Researcher: Which surface of the target does the binder cover?

Modeller: Mainly a helical face, along with the neighbouring strands, loops and N-terminus. The target is a GST N-terminal domain-containing protein from Anaerolineae, possibly just one domain of it, and the binder is a nanobody. Every structure and every statement about binding here comes from computation, not measurement.

Researcher: The target sequence is MIKLYRPADCPDCAEIEAALQEMVVAHQVIVLEGGQTAAELGPKVALPAIRENNRTISGPGAINTYLKELAKFVADWQRFQSDSCYLDDEGQTC

The starting nanobody is EVQLVESGGGLVQAGGSLGLSCSASGLIFSKVNMGWYRQAPGKQREFVARINKKGKIDYADTVKGRFTISRDNAKNTVYLQMNSLKPEDTAVYYCSSIDGVMEIYWGQGTLVTVSS

A model of the two together, with the target as the first chain:
């Protein structure tokens, strides 16, 4: 599950959230209010941060690169799964 | 919780072979699409091979003819058989899963080192 950890006041977060929504990728947005932390991020991670399994992406340049890579990953999968249906022994197509 | 655990990585001589496995738990394996990706030091993570839930397979051009992906739904496992290995194949290999609602999971990775 992709998680976006963000502060309540986050000017850059609208673009990040819009990108994730436009990809139609499953994600959570987690707002950390003043002084709150998340154990999986550790104490020194600048917000906003993206958590993907055990990988943490923080900082505007790194997040932008991650979003471009994620968009390619999703598009490649959609193209691959957009699909050749083929007849099996039962005559079925996808 | 979903867990993907890669195994089988190690050191191998150029021209050699190595078999990777990825065991999945916490998901309905027959309903997910599986893939292998790799990341060499200083490079972006790149596609290696994928197999969808219906058994359709795709490979990166750089590994076609040398690598084979397969899946065993009874064992919740996807495999990557790597033959004719080259030093350029040196990377951390990651297993991935993606389901029909675009939920994406990654393993921790297994290191493959191909010495010349």

How are the residues numbered, and who touches what?

Modeller: Numbering runs sequentially along each chain, without an antibody scheme. The binder's CDR1 meets target W77 and Q81, CDR2 lies over F80, and CDR3 reaches M1, V24 to A26 and the helix. Framework residues Y37 and W106 rest against target F73. Each mutant is compared with the parent, the best design so far, and mutations always name binder residues.

Researcher: What does M34I do in CDR1?

Modeller: M34 only grazes target W77. The mutant scores below the parent. Isoleucine is just as marginal a contact, while binder K56 loses its hydrogen bond to the target's F80 backbone. Any effect is probably indirect, since this position usually faces the nanobody's core.

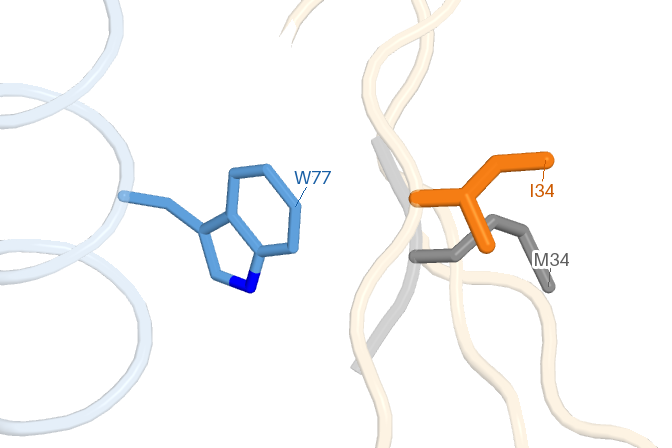
M34I beside target W77, with the old side chain gray, the new one orange and target residues blue. Dashes in these pictures mark polar contacts in a single prediction; only those that persist from model to model count as bonds in the text.

Researcher: And D58K, in CDR2?

Modeller: D58 lies against target F80. The predicted effect is strongly negative. Lysine still touches F80, but binder K56 loses both its packing and its hydrogen bond there. Another positive charge near binder R50 and K56 may disturb an arrangement that aspartate supports.

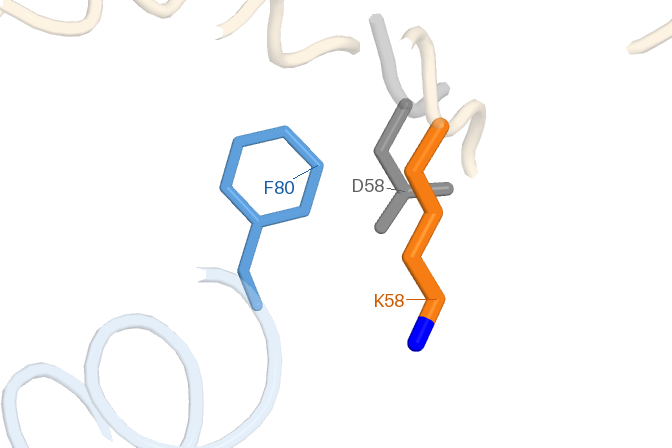
D58K with target F80.

Researcher: What about E103D, in CDR3?

Modeller: E103 rests on target M1 and A26. This mutant is a better predicted binder and becomes the parent. Aspartate keeps both contacts and adds a hydrogen bond to the M1 backbone. The same charge on a shorter side chain seems to suit the distance to the target's N-terminus.

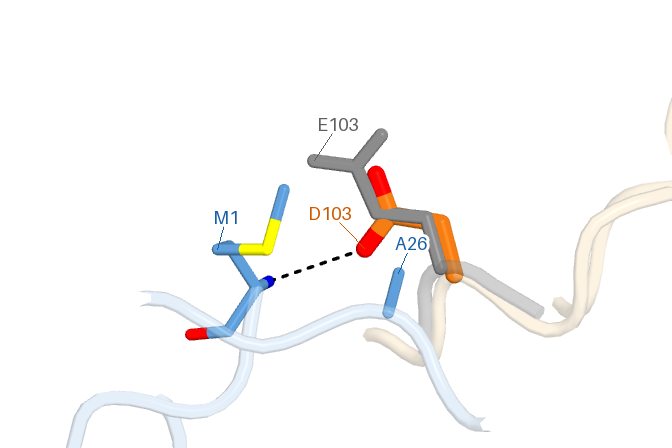
E103D with target M1 and A26.

Researcher: How does I104F fare?

Modeller: I104 sits against target V25 and F73 and makes a backbone hydrogen bond with M1. The mutant scores below its parent. Phenylalanine additionally reaches target I2, E52 and L70, but the bond to M1 disappears. The ring may be too bulky to let the loop settle.

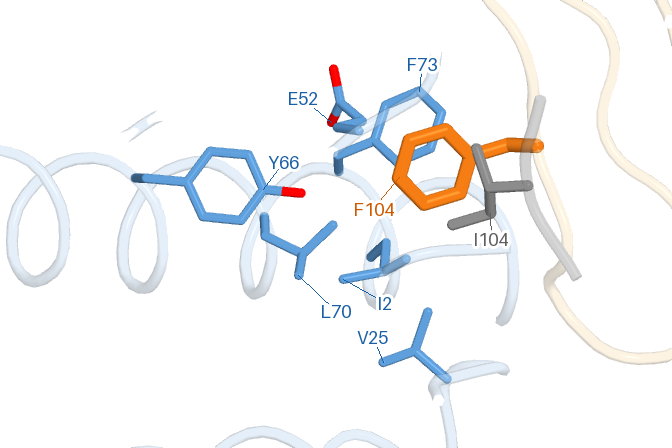
I104F among target I2, V25, E52, Y66, L70 and F73.

Researcher: What does M34I do on the E103D parent?

Modeller: M34 again just brushes target W77. This time the predicted effect is neutral. Isoleucine remains at the fringe, and the contacts don't explain why the two backgrounds respond differently. Neither favors the mutation.

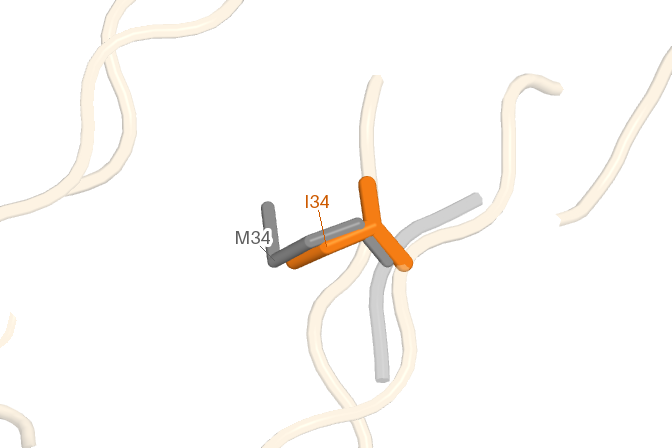
M34I, with no target residue near enough to be drawn.

Researcher: And K54R, in CDR2?

Modeller: In this parent, K54 touches target Y86 and D88. The mutant scores about level with it. Arginine meets target C94 instead, as lysine does in the starting design. Such shifting partners suggest a loose association with the target's tail.

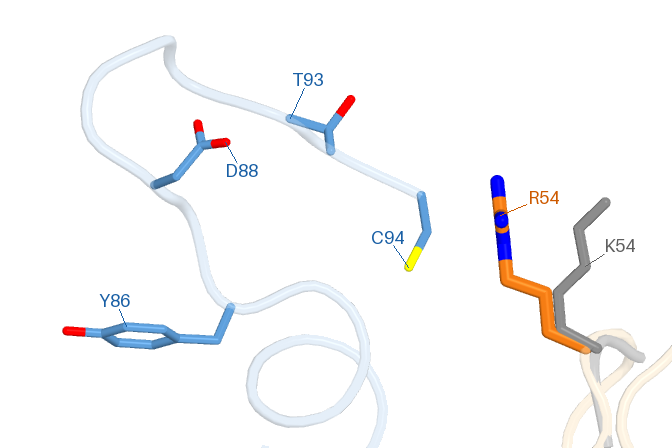
K54R with target Y86, D88, T93 and C94.

Researcher: What happens with R50L?

Modeller: R50 lies across target W77 and F80 and hydrogen bonds to the D76 backbone. The mutant is a poorer predicted binder. Leucine keeps the aromatic contacts but cannot make that bond, and binder Y37 switches its hydrogen bond from W77 to D76. Arginine's flat, charged tip may suit these rings better than a purely hydrophobic group.

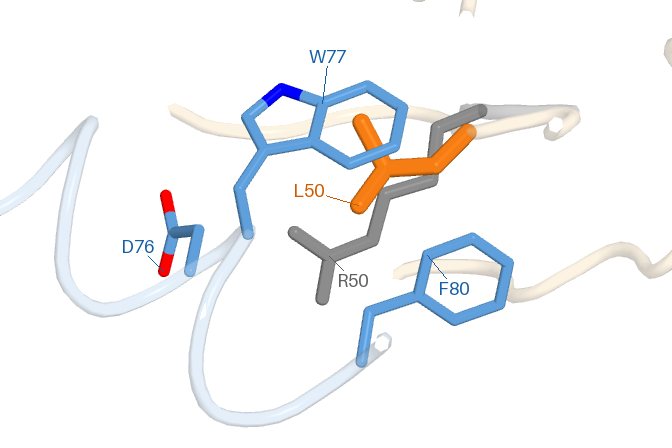
R50L with target D76, W77 and F80.

Researcher: What about G100D, in CDR3?

Modeller: G100 has no consistent contact with the target. The mutant scores above the parent, so G100D is carried forward with E103D. Aspartate finds no consistent partner either. Further along, binder Y105 and W106 gain hydrogen bonds to target M1 and N54, while I104 loses its bond to M1 and binder R45 its salt bridge with target E52. Replacing a flexible glycine may reshape the loop, but the contacts give no clear explanation.

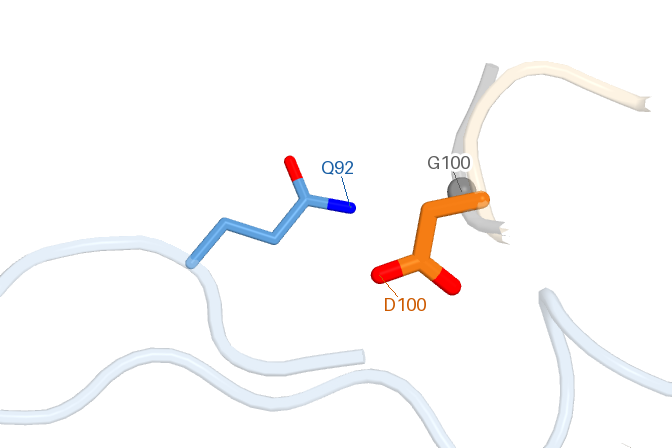
G100D with target Q92.

Researcher: How does G35R do?

Modeller: G35, in CDR1, makes only glancing contact with target W77. The mutant scores far below the parent. No reliable binding arrangement emerges, so there are no new contacts to read. Glycine probably leaves room for W77 that a long, charged side chain would take away.

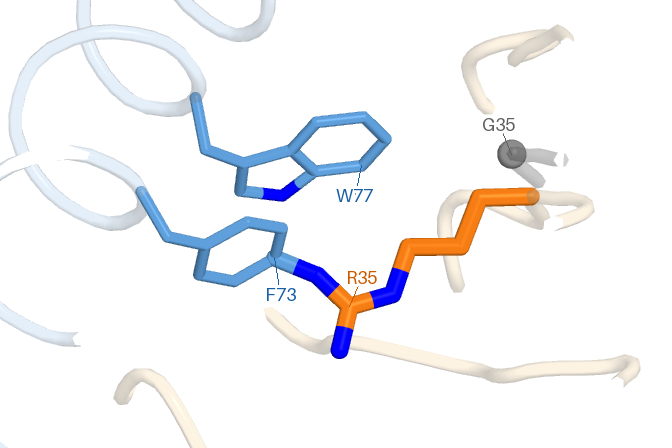
G35R with target F73 and W77.

Researcher: And R50L, now with G100D present?

Modeller: Here R50 touches target W77 and F80 without the bond to D76. The predicted effect is negative again. Leucine contacts all three, yet binder Y37 once more trades W77 for D76. The missing D76 bond therefore cannot explain both results; arginine's fit against the rings and its influence on Y37 are likelier reasons.

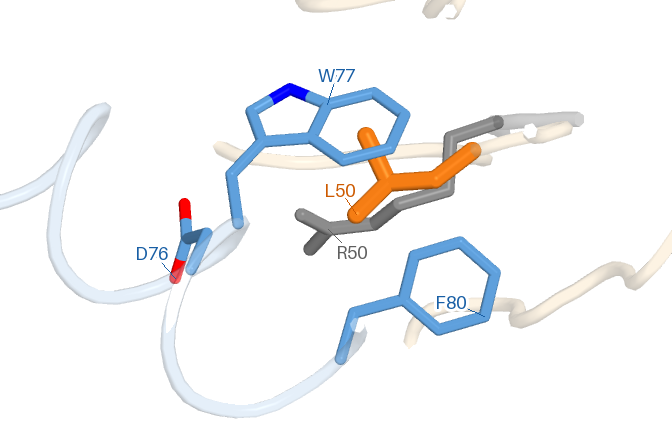
R50L in the G100D background, with target D76, W77 and F80.

Researcher: What does N52Y do?

Modeller: N52, in CDR2, rests on target F80 and hydrogen bonds to Q81. The mutant is a poorer predicted binder. Tyrosine gives up both contacts for one with W77, and binder K56 loses its hold on F80. A small polar side chain appears to fit this stretch of helix better.

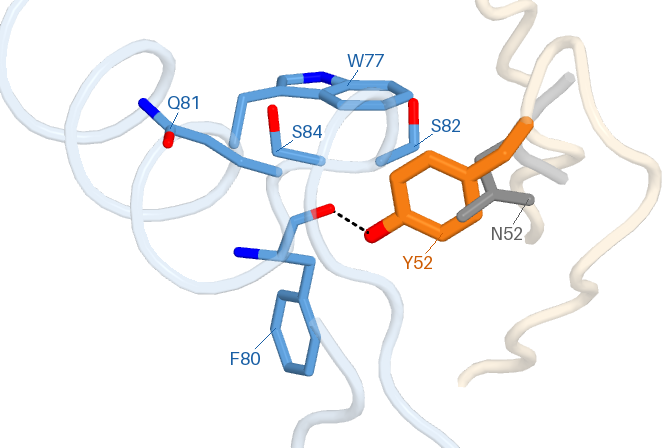
N52Y with target W77, F80, Q81, S82 and S84.

Researcher: And I98M, in CDR3?

Modeller: I98 nestles against target F73 and W77. The mutant and parent score about the same. Methionine touches the same two rings, suggesting that another hydrophobic side chain of similar size can serve.

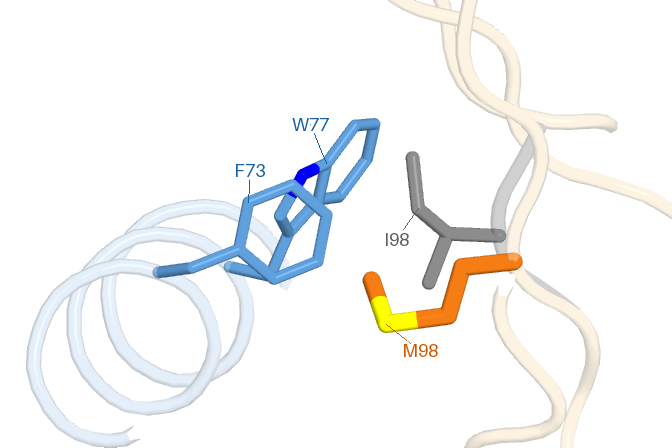
I98M with target F73 and W77.

Researcher: What about K56R?

Modeller: K56 lies on target F80 and hydrogen bonds to its backbone. The predicted effect is neutral, so lysine stays. Arginine keeps those contacts and adds packing and hydrogen bonds with D83 and S84. Extra bonds at an exposed edge may do little more than replace bonds to water.

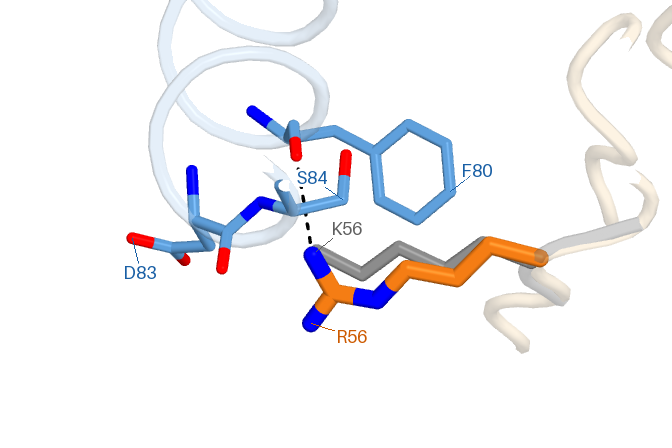
K56R with target F80, D83 and S84.

Researcher: How does I98R fare?

Modeller: The parent's I98 still contacts target F73 and W77. This mutant is a much poorer predicted binder, and its position on the target becomes uncertain. Given that methionine is tolerated, the likely trouble is forcing a larger, charged group into a hydrophobic patch.

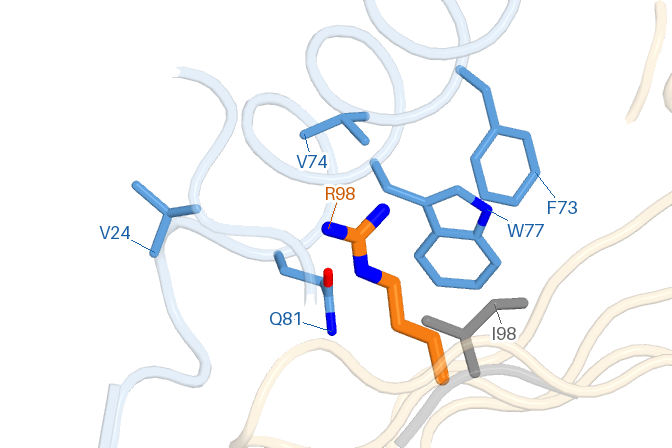
I98R among target V24, F73, V74, W77 and Q81.

Researcher: What does I104F do on this parent?

Modeller: I104 touches target V25 and F73, here without the backbone bond to M1. The mutant scores below the parent. Phenylalanine again spreads onto I2, E52 and L70, while binder W106 and Q108 lose their contacts with target N54. Different contacts suffer in the two backgrounds, which points to excess bulk nudging the neighbours aside.

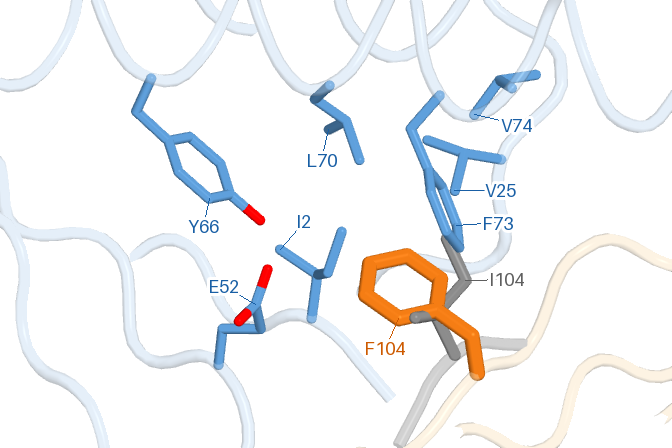
I104F among target I2, V25, E52, Y66, L70, F73 and V74.

Researcher: And I57G, in CDR2?

Modeller: I57 hardly reaches target F80. The predicted effect is strongly negative. Glycine has no consistent contact, and binder N52 and K56 lose their hydrogen bonds to target Q81 and F80. Isoleucine probably braces CDR2, holding its neighbours in place for binding.

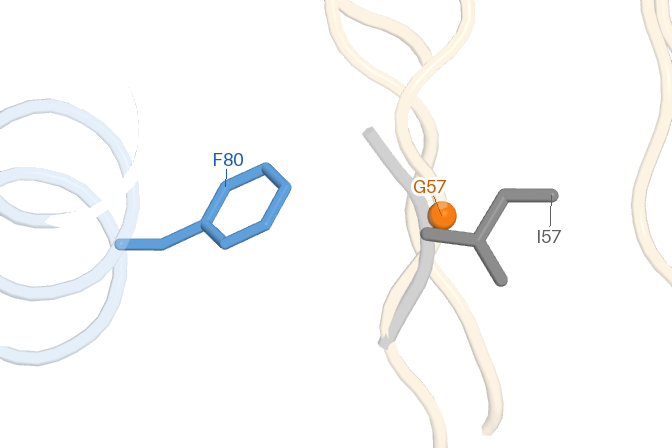
I57G with target F80.

Researcher: What happens with Y105N?

Modeller: Y105, in CDR3, hydrogen bonds to the target's M1 backbone and leans on N53. The mutant scores above the parent and takes its place. Asparagine keeps both contacts and adds a hydrogen bond to N53. Binder I104 regains its backbone bond with M1, and W106 meets target E52 while losing its bond to N54. A compact amide seems to fit this polar corner better than a ring.

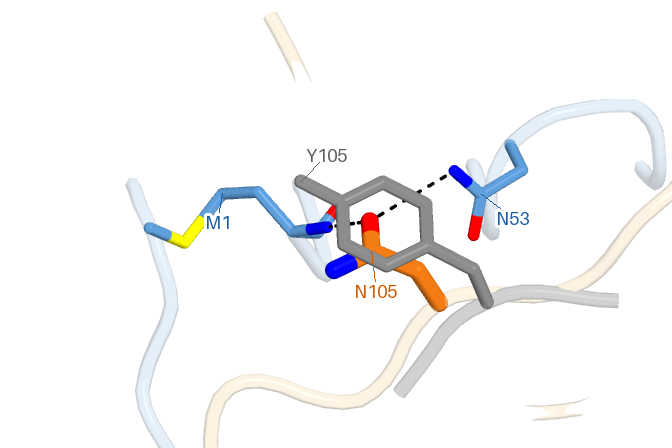
Y105N with target M1 and N53.

Researcher: What about K54Y?

Modeller: K54 has no regular target partner in this parent. The mutant is about as good a predicted binder. Tyrosine finds no partner either, which, together with K54R, suggests a tolerant position.

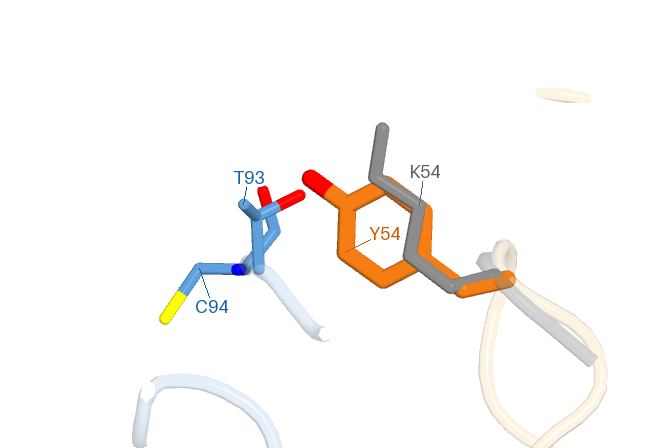
K54Y with target T93 and C94.

Researcher: And V101Y, in CDR3?

Modeller: V101 only skims target V24 and A26. It is a neutral mutation in the predictions. Tyrosine touches them just as lightly, so the added bulk probably points into solvent.

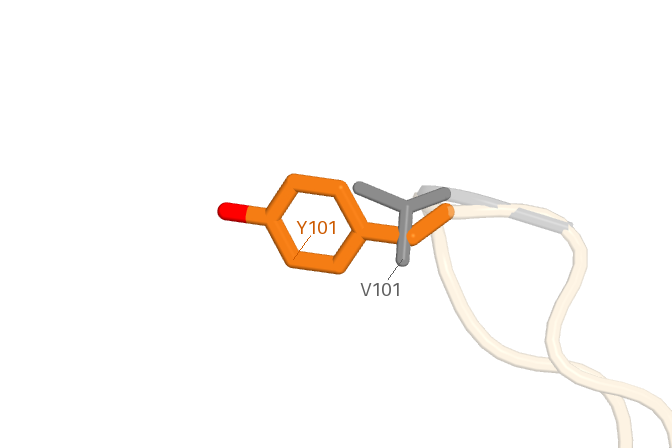
V101Y, with no target residue near enough to be drawn.

Researcher: Which design is best overall?

Modeller: G100D+E103D+Y105N, with all three mutations in CDR3. It is a far better predicted binder than the starting nanobody, and its interface is modelled with confidence.

Its sequence is EVQLVESGGGLVQAGGSLGLSCSASGLIFSKVNMGWYRQAPGKQREFVARINKKGKIDYADTVKGRFTISRDNAKNTVYLQMNSLKPEDTAVYYCSSIDDVMDINWGQGTLVTVSS

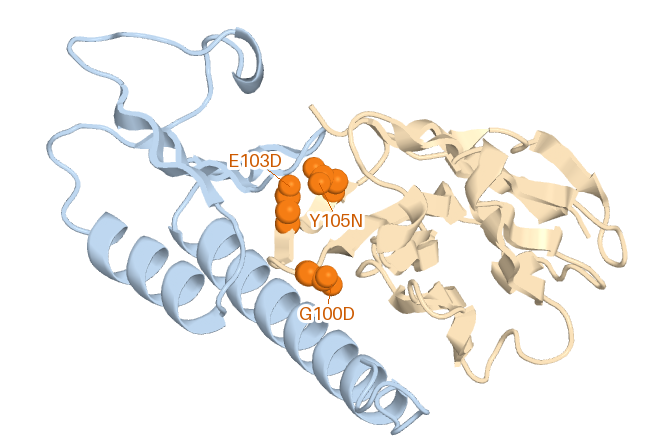
The final complex, with the target pale blue, the binder pale orange and the side chains that differ from the start as orange spheres.

Researcher: So what does this target want from a binder?

Modeller: The predictions favor close cover of target F73, W77 and F80. For the first two, that means a medium-sized hydrophobic side chain at binder position 98, isoleucine or methionine, with glycine at 35 apparently leaving room. Isoleucine is preferred to phenylalanine at 104. Binder Y37, M102 and W106 also carry this part of the modelled interface, though no mutant tests them.

Around target F80, the predictions favor arginine at binder position 50, a small polar asparagine at 52, lysine or arginine at 56 and aspartate at 58, with I57 as likely support. Near target M1 and N53, they favor short hydrogen-bonding side chains, namely binder D103 and N105. Binder D100 helps too, apparently indirectly, while positions 54 and 101 tolerate the replacements tried.

The mutations to avoid most are arginine at 35 or 98, lysine at 58 and glycine at 57, followed by aromatic rings at 52 or 104 and leucine at 50. Against this surface, predicted binding seems to depend more on side chains that fit and leave their neighbours in place than on simply reaching more of the target.